Designing a minibinder against a DUF4625 domain-containing protein

The binder covers a run of beta strands, rich in aromatic residues and threonines, and the neighbouring loops and short helix of a DUF4625 domain-containing protein from Bacteroidota. All structures and binding changes here are a model's predictions, not observations.

Target: MKPQLKSGSLLVMLALTVSFFSCKKEKDAHVPPDVVFKTSAGYTSADATVGQGDTLLVGIVATKTEDDLKSFNVSYAYDGASSTTTFHNYFMTSSEYEGYSADTEIITRNQVGTEKWVFSIVDRDGNITQKTLILTVQ

Starting binder: QEEEDPGKYRRKLDNDEMALAVMARTLRNMRRNAERLYRDGDVDEEEYQELQQYIQQFRQEYEEFKREYEQQQQ

Predicted starting complex, target first:
Amino acid sequence: MKPQLKSGSLLVMLALTVSFFSCKKEKDAHVPPDVVFKTSAGYTSADATVGQGDTLLVGIVATKTEDDLKSFNVSYAYDGASSTTTFHNYFMTSSEYEGYSADTEIITRNQVGTEKWVFSIVDRDGNITQKTLILTVQ
Amino acid sequence: QEEEDPGKYRRKLDNDEMALAVMARTLRNMRRNAERLYRDGDVDEEEYQELQQYIQQFRQEYEEFKREYEQQQQ
């Protein structure tokens, strides 16, 4: 049997001890990851009007705040669709739990319309930061 | 087939076909990614099973999309 040493019950008992000193900090510990778009030359970092079949480069930089980074997802929806299609999903290694960056190449449709692209980072506490780009394809 | 708007119908089918290809690639990549994490000790067995459950849900979505796409081609 492998003991579940990191169970929530054990952490709760330790948090009660720390609560004598820092109870307000535990209530504020639901801080999602810090995520920004790369803005250097060659990157798309804001909503844009683009051509059909255009290639765009979107970069993100994610930094741990309170909890280790867990996963990165890129998803899209066309023309206001209510659900997204997963374009890319990545589970982070231990070397990436404090910081992660990635470049995503997007090739726009051969069709006039809109594309909503969503870049999500999830931490190990389940907190999520999402960055969205709306591409208007002409 | 040579009507006023033949290209729009073909472009819609191309978009769905591309979505299938992207989902299939994503599924393969997630499987390899999860296997590497487990092999390298980055996740334990419980975490690995959680990743496999997520991947299985994605696989079911992919297979449903593929089935619907193939029905539309009839």
């Amino acid at each position: 049997m492998k003991p579940q040493l990191k169970s929530g019950s054990l952490l709760v008992m330790l948090a009660l001890t720390v609560s004598f000193f820092s109870c307000k900090k535990e209530k504020d510990a639901h801080v999602p990851p810090d995520v920004v778009f790369k803005t250097s030359a060659g990157y798309t970092s804001a909503d844009a009007t683009v051509g059909q079949g255009d290639t765009l480069l979107v970069g993100i930089v994610a930094t741990k705040t309170e909890d280790d980074l867990k996963s990165f997802n890129v998803s899209y929806a066309y023309d206001g669709a209510s659900s997204t299609t997963t374009f890319h999903n990545y589970f982070m290694t231990s070397s990436e739990y404090e910081g992660y960056s990635a470049d995503t190449e997007i090739i726009t449709r051969n069709q006039v319309g809109t594309e909503k692209w969503v870049f999500s980072i999830v931490d190990r506490d389940g907190n999520i930061t999402q960055k969205t780009l709306i591409l208007t394809v002409q | 087939q040579e009507e006023e708007d033949p290209g729009k119908y073909r472009r819609k089918l191309d978009n769905d076909e591309m979505a299938l290809a992207v989902m299939a690639r994503t599924l393969r990549n997630m499987r390899r990614n999860a296997e590497r994490l487990y092999r390298d000790g980055d996740v334990d067995e419980e975490e690995y099973q959680e990743l496999q459950q997520y991947i299985q849900q994605f696989r079911q979505e992919y297979e449903e999309f593929k089935r619907e796409y193939e029905q539309q081609q009839q």

The starting design has 74 residues and meets the target mainly with two helices and the loop between them. Each trial changes one binder residue in the parent, the best design so far.

Trial 1. Binder R25, in the first helix, hydrogen-bonds to the backbone of target F87. Is R25I an upgrade over the parent?

Prediction: No, it is a large downgrade. The model cannot place the variant with confidence. Isoleucine's side chain cannot donate a hydrogen bond, so the likely cost is this link to the strand.

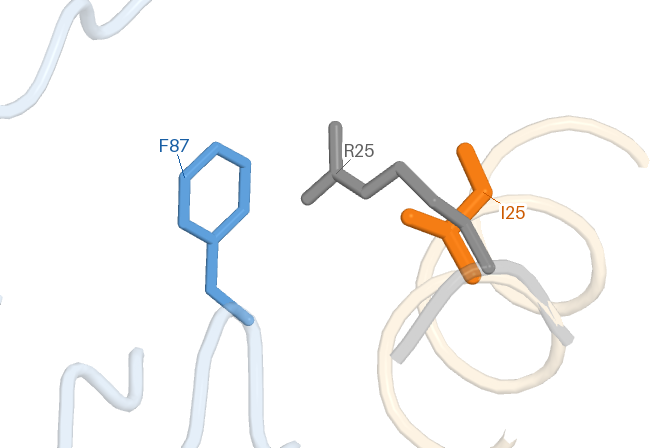
R25I overlaid on the parent's pose near target F87, with the old side chain gray, the new one orange and target residues blue. The close-ups each come from a single predicted structure, whose polar contacts are dashed; the text goes by what most predictions agree on, which may be fewer bonds.

Trial 2. Next door, binder T26 also hydrogen-bonds to the target's F87 backbone and rests against H88. Would the binder bind better or worse after T26H?

Prediction: Much worse, apparently. No reliable binding arrangement emerges. Threonine's short hydroxyl-bearing side chain suits a close approach to the strand, where a histidine ring probably does not fit.

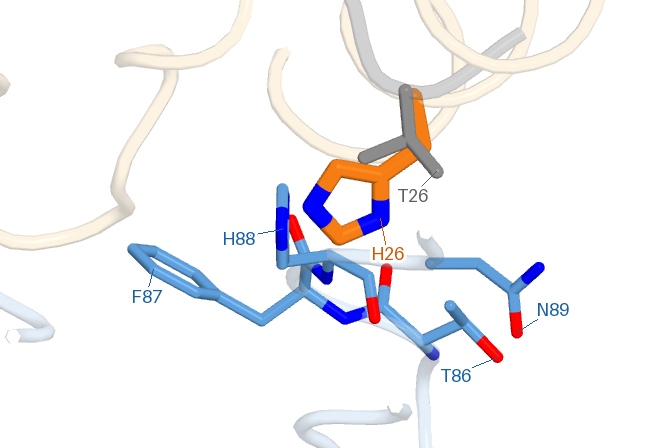
T26H overlaid on the parent's pose beside target T86, F87, H88 and N89.

Trial 3. Binder E47, in the second helix, forms a salt bridge with target R124. Would E47Q make the binder better?

Prediction: Probably not; it looks far worse. The variant's position on the target becomes uncertain. Glutamine keeps the shape but lacks the charge, suggesting that the charge is what matters.

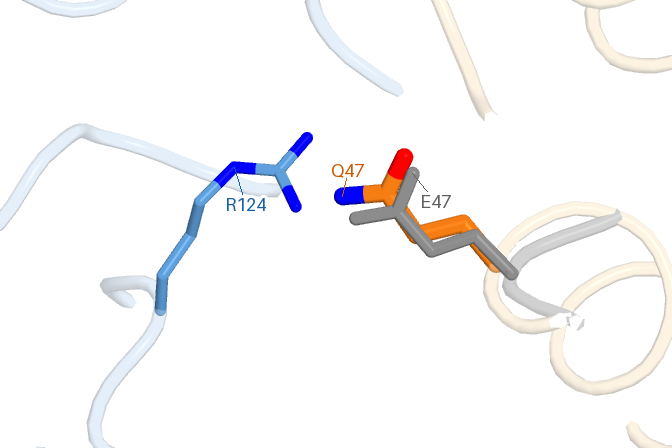
E47Q overlaid on the parent's pose near target R124.

Trial 4. Binder F58, in the second helix, lies against target T86. Were the binder to carry F58E, how would it fare?

Prediction: Likely better than the parent. E58 hydrogen-bonds to T86, plausibly giving the threonine hydroxyl a partner that a phenyl ring could not. F58E is carried forward.

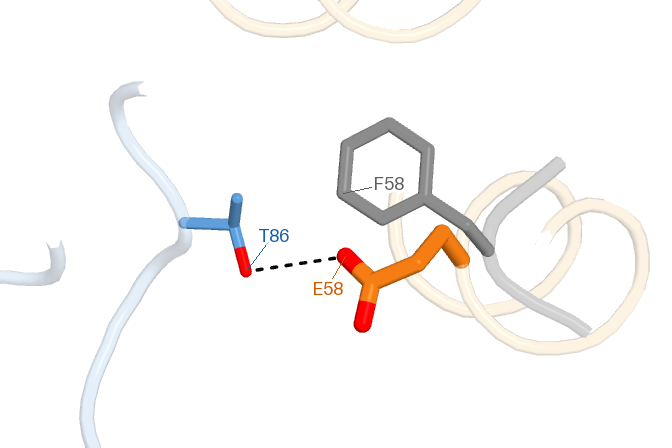
F58E beside target T86.

Trial 5. Binder R11, in the loop before the first helix, only grazes target N110. Could R11V give the binder a tighter hold?

Prediction: No, a much looser hold. The model settles on no convincing complex. So faint a contact does not explain so large a loss.

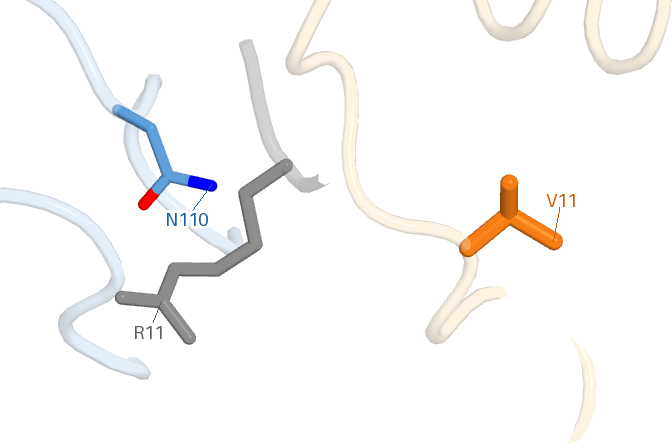
R11V overlaid on the parent's pose near target N110.

Trial 6. Binder V22, in the first helix, sits against target F87. Does V22L leave binding better or worse than the parent's?

Prediction: Far worse. L22 still meets F87, but binder R25 loses its hydrogen bond to that residue's backbone. The longer side chain may hold the helix slightly off the strand.

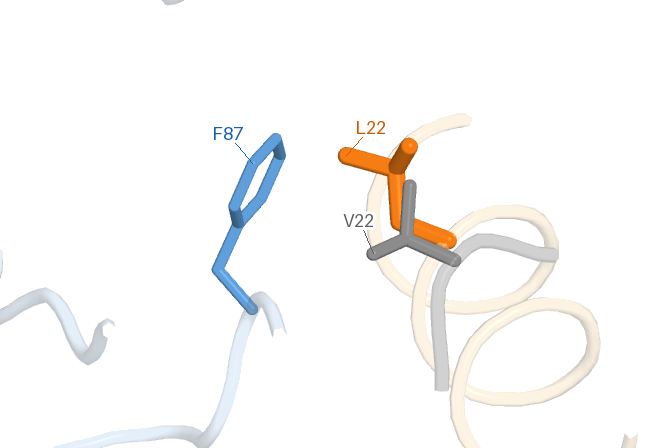
V22L beside target F87.

Trial 7. Binder I55, in the second helix, presses on target F91. Is I55K an upgrade?

Prediction: No, it is a steep downgrade. No trustworthy placement is found. Lysine probably brings a charge into the hydrophobic cluster around F91, where it would be poorly solvated.

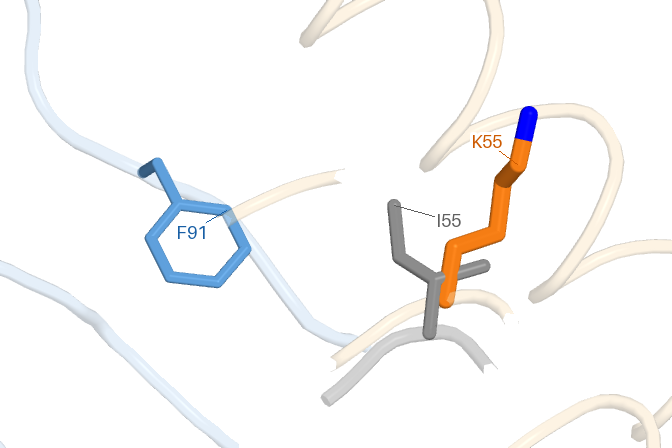
I55K near target F91.

Trial 8. Binder D42, in the loop between the helices, touches target T93 and S94, hydrogen-bonds to S94, and bonds through its own backbone to Y97. Would binding be better or worse after D42V?

Prediction: Much worse, it seems. The model is unsure where the variant sits. A carboxylate suits the hydrogen-bond donors at the start of the target's short helix, and valine presumably leaves them unpartnered.

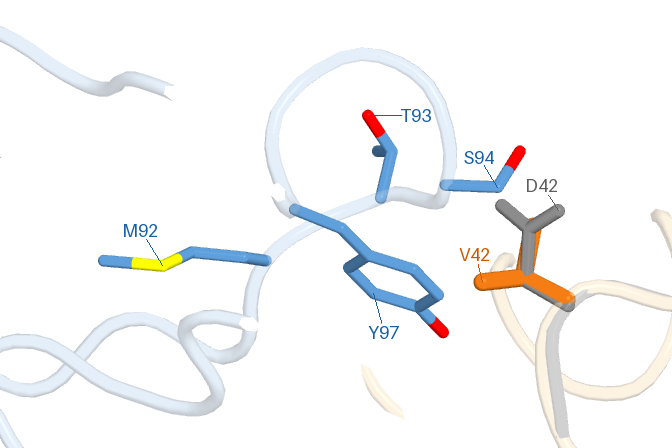
D42V overlaid on the parent's pose near target M92, T93, S94 and Y97.

Trial 9. Binder R11 still has only its glancing contact with target N110. Would R11L improve the binder?

Prediction: Probably not; it looks far worse. L11 also just brushes N110, and the binder shifts on the target. With both hydrophobic replacements faring badly, arginine's charge or polarity may matter, though the contacts do not show how.

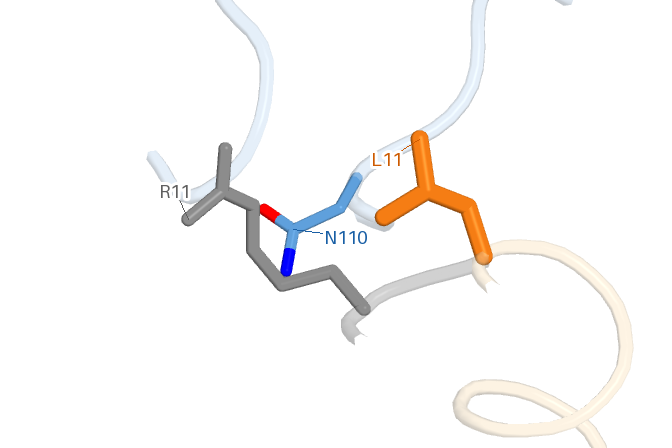
R11L near target N110, with the old binder overlaid on the new pose.

Trial 10. Binder N15, early in the first helix, makes only slight contact with target Q111. How would a binder carrying N15D fare?

Prediction: Likely better than the parent. D15 lies against target Y78 and forms a salt bridge with R109, while binder R11 now rests on Q111. The gain probably comes from placing a negative charge by the target's arginine with almost no change in size. N15D is carried forward.

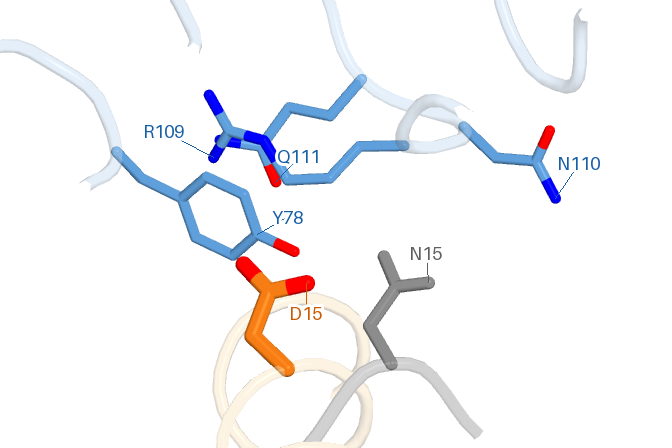
N15D among target Y78, R109, N110 and Q111.

Trial 11. Binder L37, late in the first helix, contacts target F91 and T93. Could L37V tighten the hold?

Prediction: No, the hold stays similar. V37 keeps T93 but no longer reaches F91, and binder E58's bond to T86, absent from the parent's model, reappears. Other binder residues surround F91, which may make this contact dispensable. The parent stays.

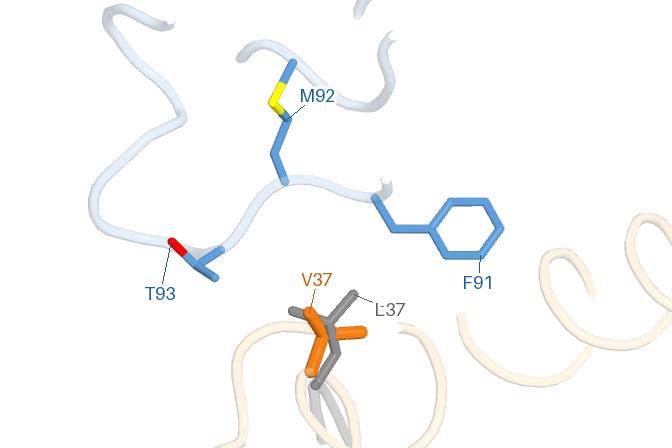
L37V beside target F91, M92 and T93.

Trial 12. Binder Y54, in the second helix, lies against target N89 and F91 and hydrogen-bonds to N89. Does Y54F leave binding better or worse?

Prediction: Worse. The ring keeps both packing contacts, and binder M23 gains one with target T85, but the hydrogen bond goes with the hydroxyl. That bond is the likely reason tyrosine is preferred.

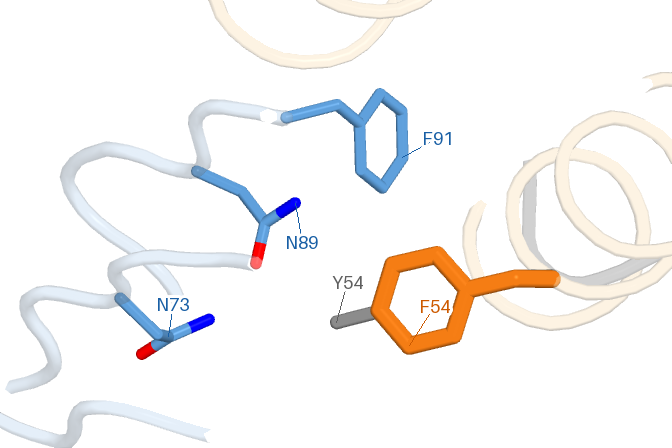
Y54F beside target N73, N89 and F91.

Trial 13. Binder F65, further along the second helix, has no consistent contact with the target. Is F65R an upgrade?

Prediction: Yes, it is an upgrade. R65 hydrogen-bonds to target T85 and the backbone of T84. Binder M23 also settles against T85, and E58 again bonds to T86. Arginine's reach and hydrogen-bond donors appear to suit this polar stretch. F65R is carried forward.

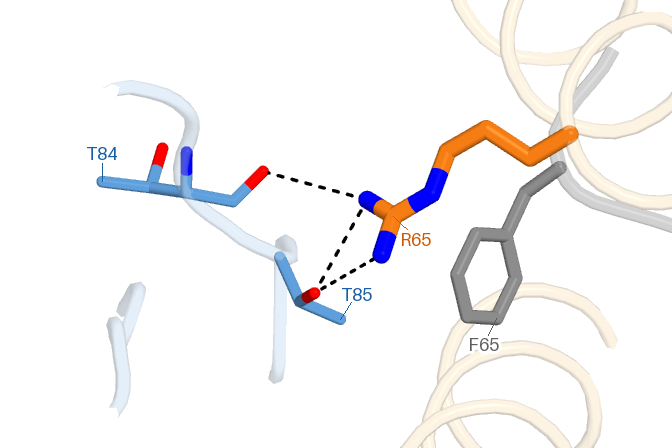
F65R near target T84 and T85, with the old binder overlaid on the new pose.

Trial 14. In the current parent, binder D42 touches target T93, hydrogen-bonds to both the side chain and backbone of S94, and bonds through its own backbone to Y97. Would binding be better or worse after D42E?

Prediction: Neither; it should be similar. E42 keeps the T93 and S94 contacts and loses only the Y97 bond. Set beside the valine result, this suggests that the carboxylate matters more than its exact reach. The parent stays.

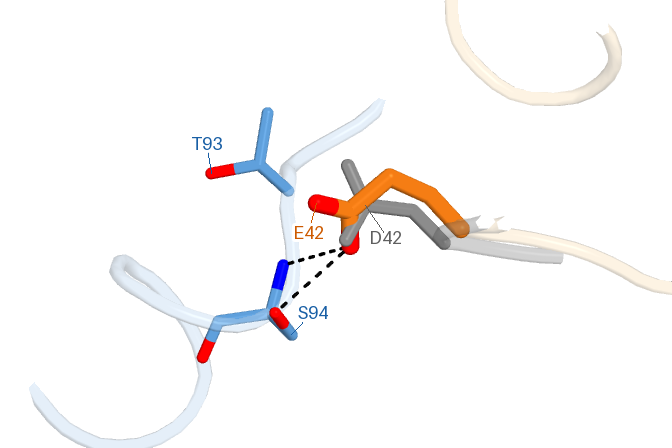
D42E beside target T93 and S94.

Trial 15. Binder A19, in the first helix, lightly brushes target Y76 and T85. Would A19E make the binder better?

Prediction: Probably not; it looks worse. E19 gains a hydrogen bond to T85, but binder D15 loses both Y78 and its salt bridge with R109. A larger, like-charged side chain one turn away may displace D15, costing more than it adds.

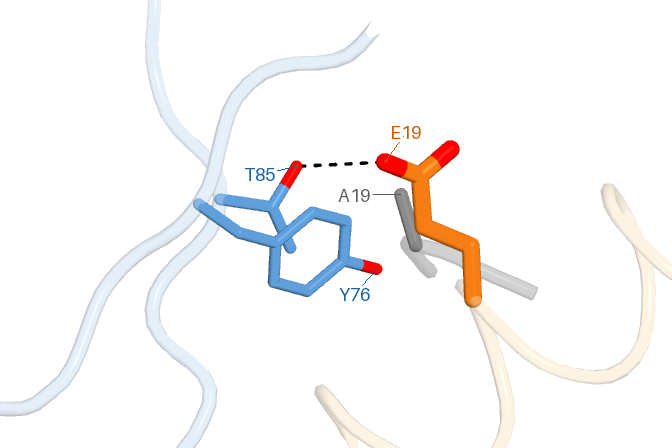
A19E near target Y76 and T85.

Trial 16. Binder G7, in the N-terminal loop, makes no lasting target contact. Were the binder to carry G7R, how would it fare?

Prediction: Likely on par with the parent. R7 hydrogen-bonds to target Y76 and Y78 and leans on Y76 and I107. Binder E2 and R11 gain hydrogen bonds to H88 and N110, respectively, and binder K8 forms a salt bridge with E105. These contacts do not explain the flat result, though ordering a flexible tail could offset them. The parent stays.

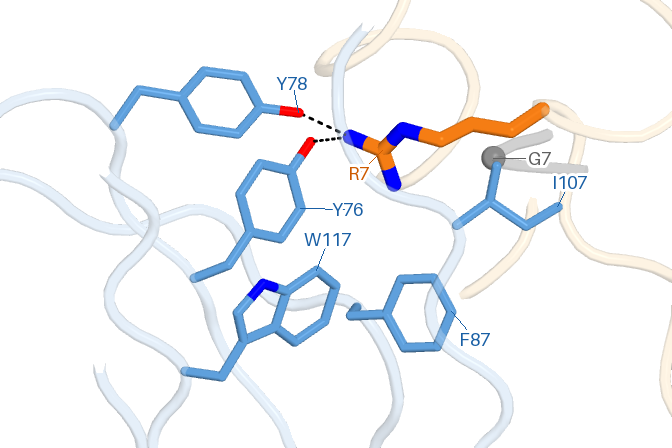
G7R among target Y76, Y78, F87, I107 and W117.

The best design overall carries N15D+F58E+F65R. It is predicted to bind far better than the start, with a confidently modelled interface.

Final binder: QEEEDPGKYRRKLDDDEMALAVMARTLRNMRRNAERLYRDGDVDEEEYQELQQYIQQERQEYEERKREYEQQQQ

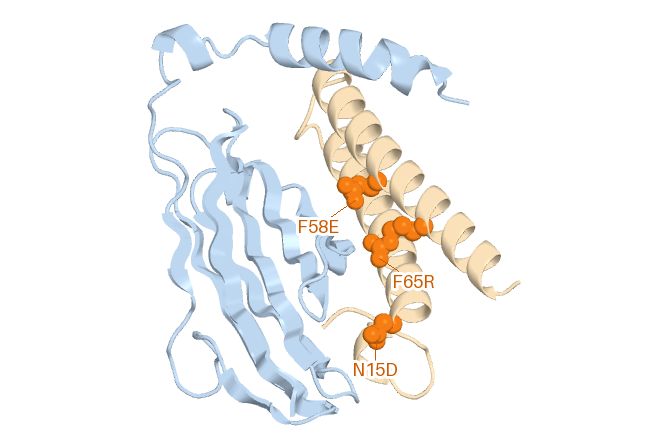
The whole final complex, with the target pale blue, the binder pale orange and the side chains that differ from the start as orange spheres.

The predictions favor a binder that follows the target from T84 to S94. Target F91 sits in a largely hydrophobic cluster of binder M30, N33, A34, L37, L51, Y54 and I55. Position 55 appears to need a nonpolar side chain and 54 its hydroxyl for target N89, while 37 tolerates valine. Near target F87, the model prefers compact V22 and T26, with R25 and T26 bonding to the target's backbone.

Around this core, it favors acids at binder 15 and 47 for target R109 and R124, and either acid at 42 for S94. Polar E58 and R65 suit the target's T84 to T86 better than phenylalanines do. The changes it disfavors are added bulk at 22 or 26, lysine at 55, glutamate at 19, loss of the charge at 47, and hydrophobic replacements at 11, 25 or 42. Extra contacts alone do not ensure better predicted binding, especially when they displace existing ones.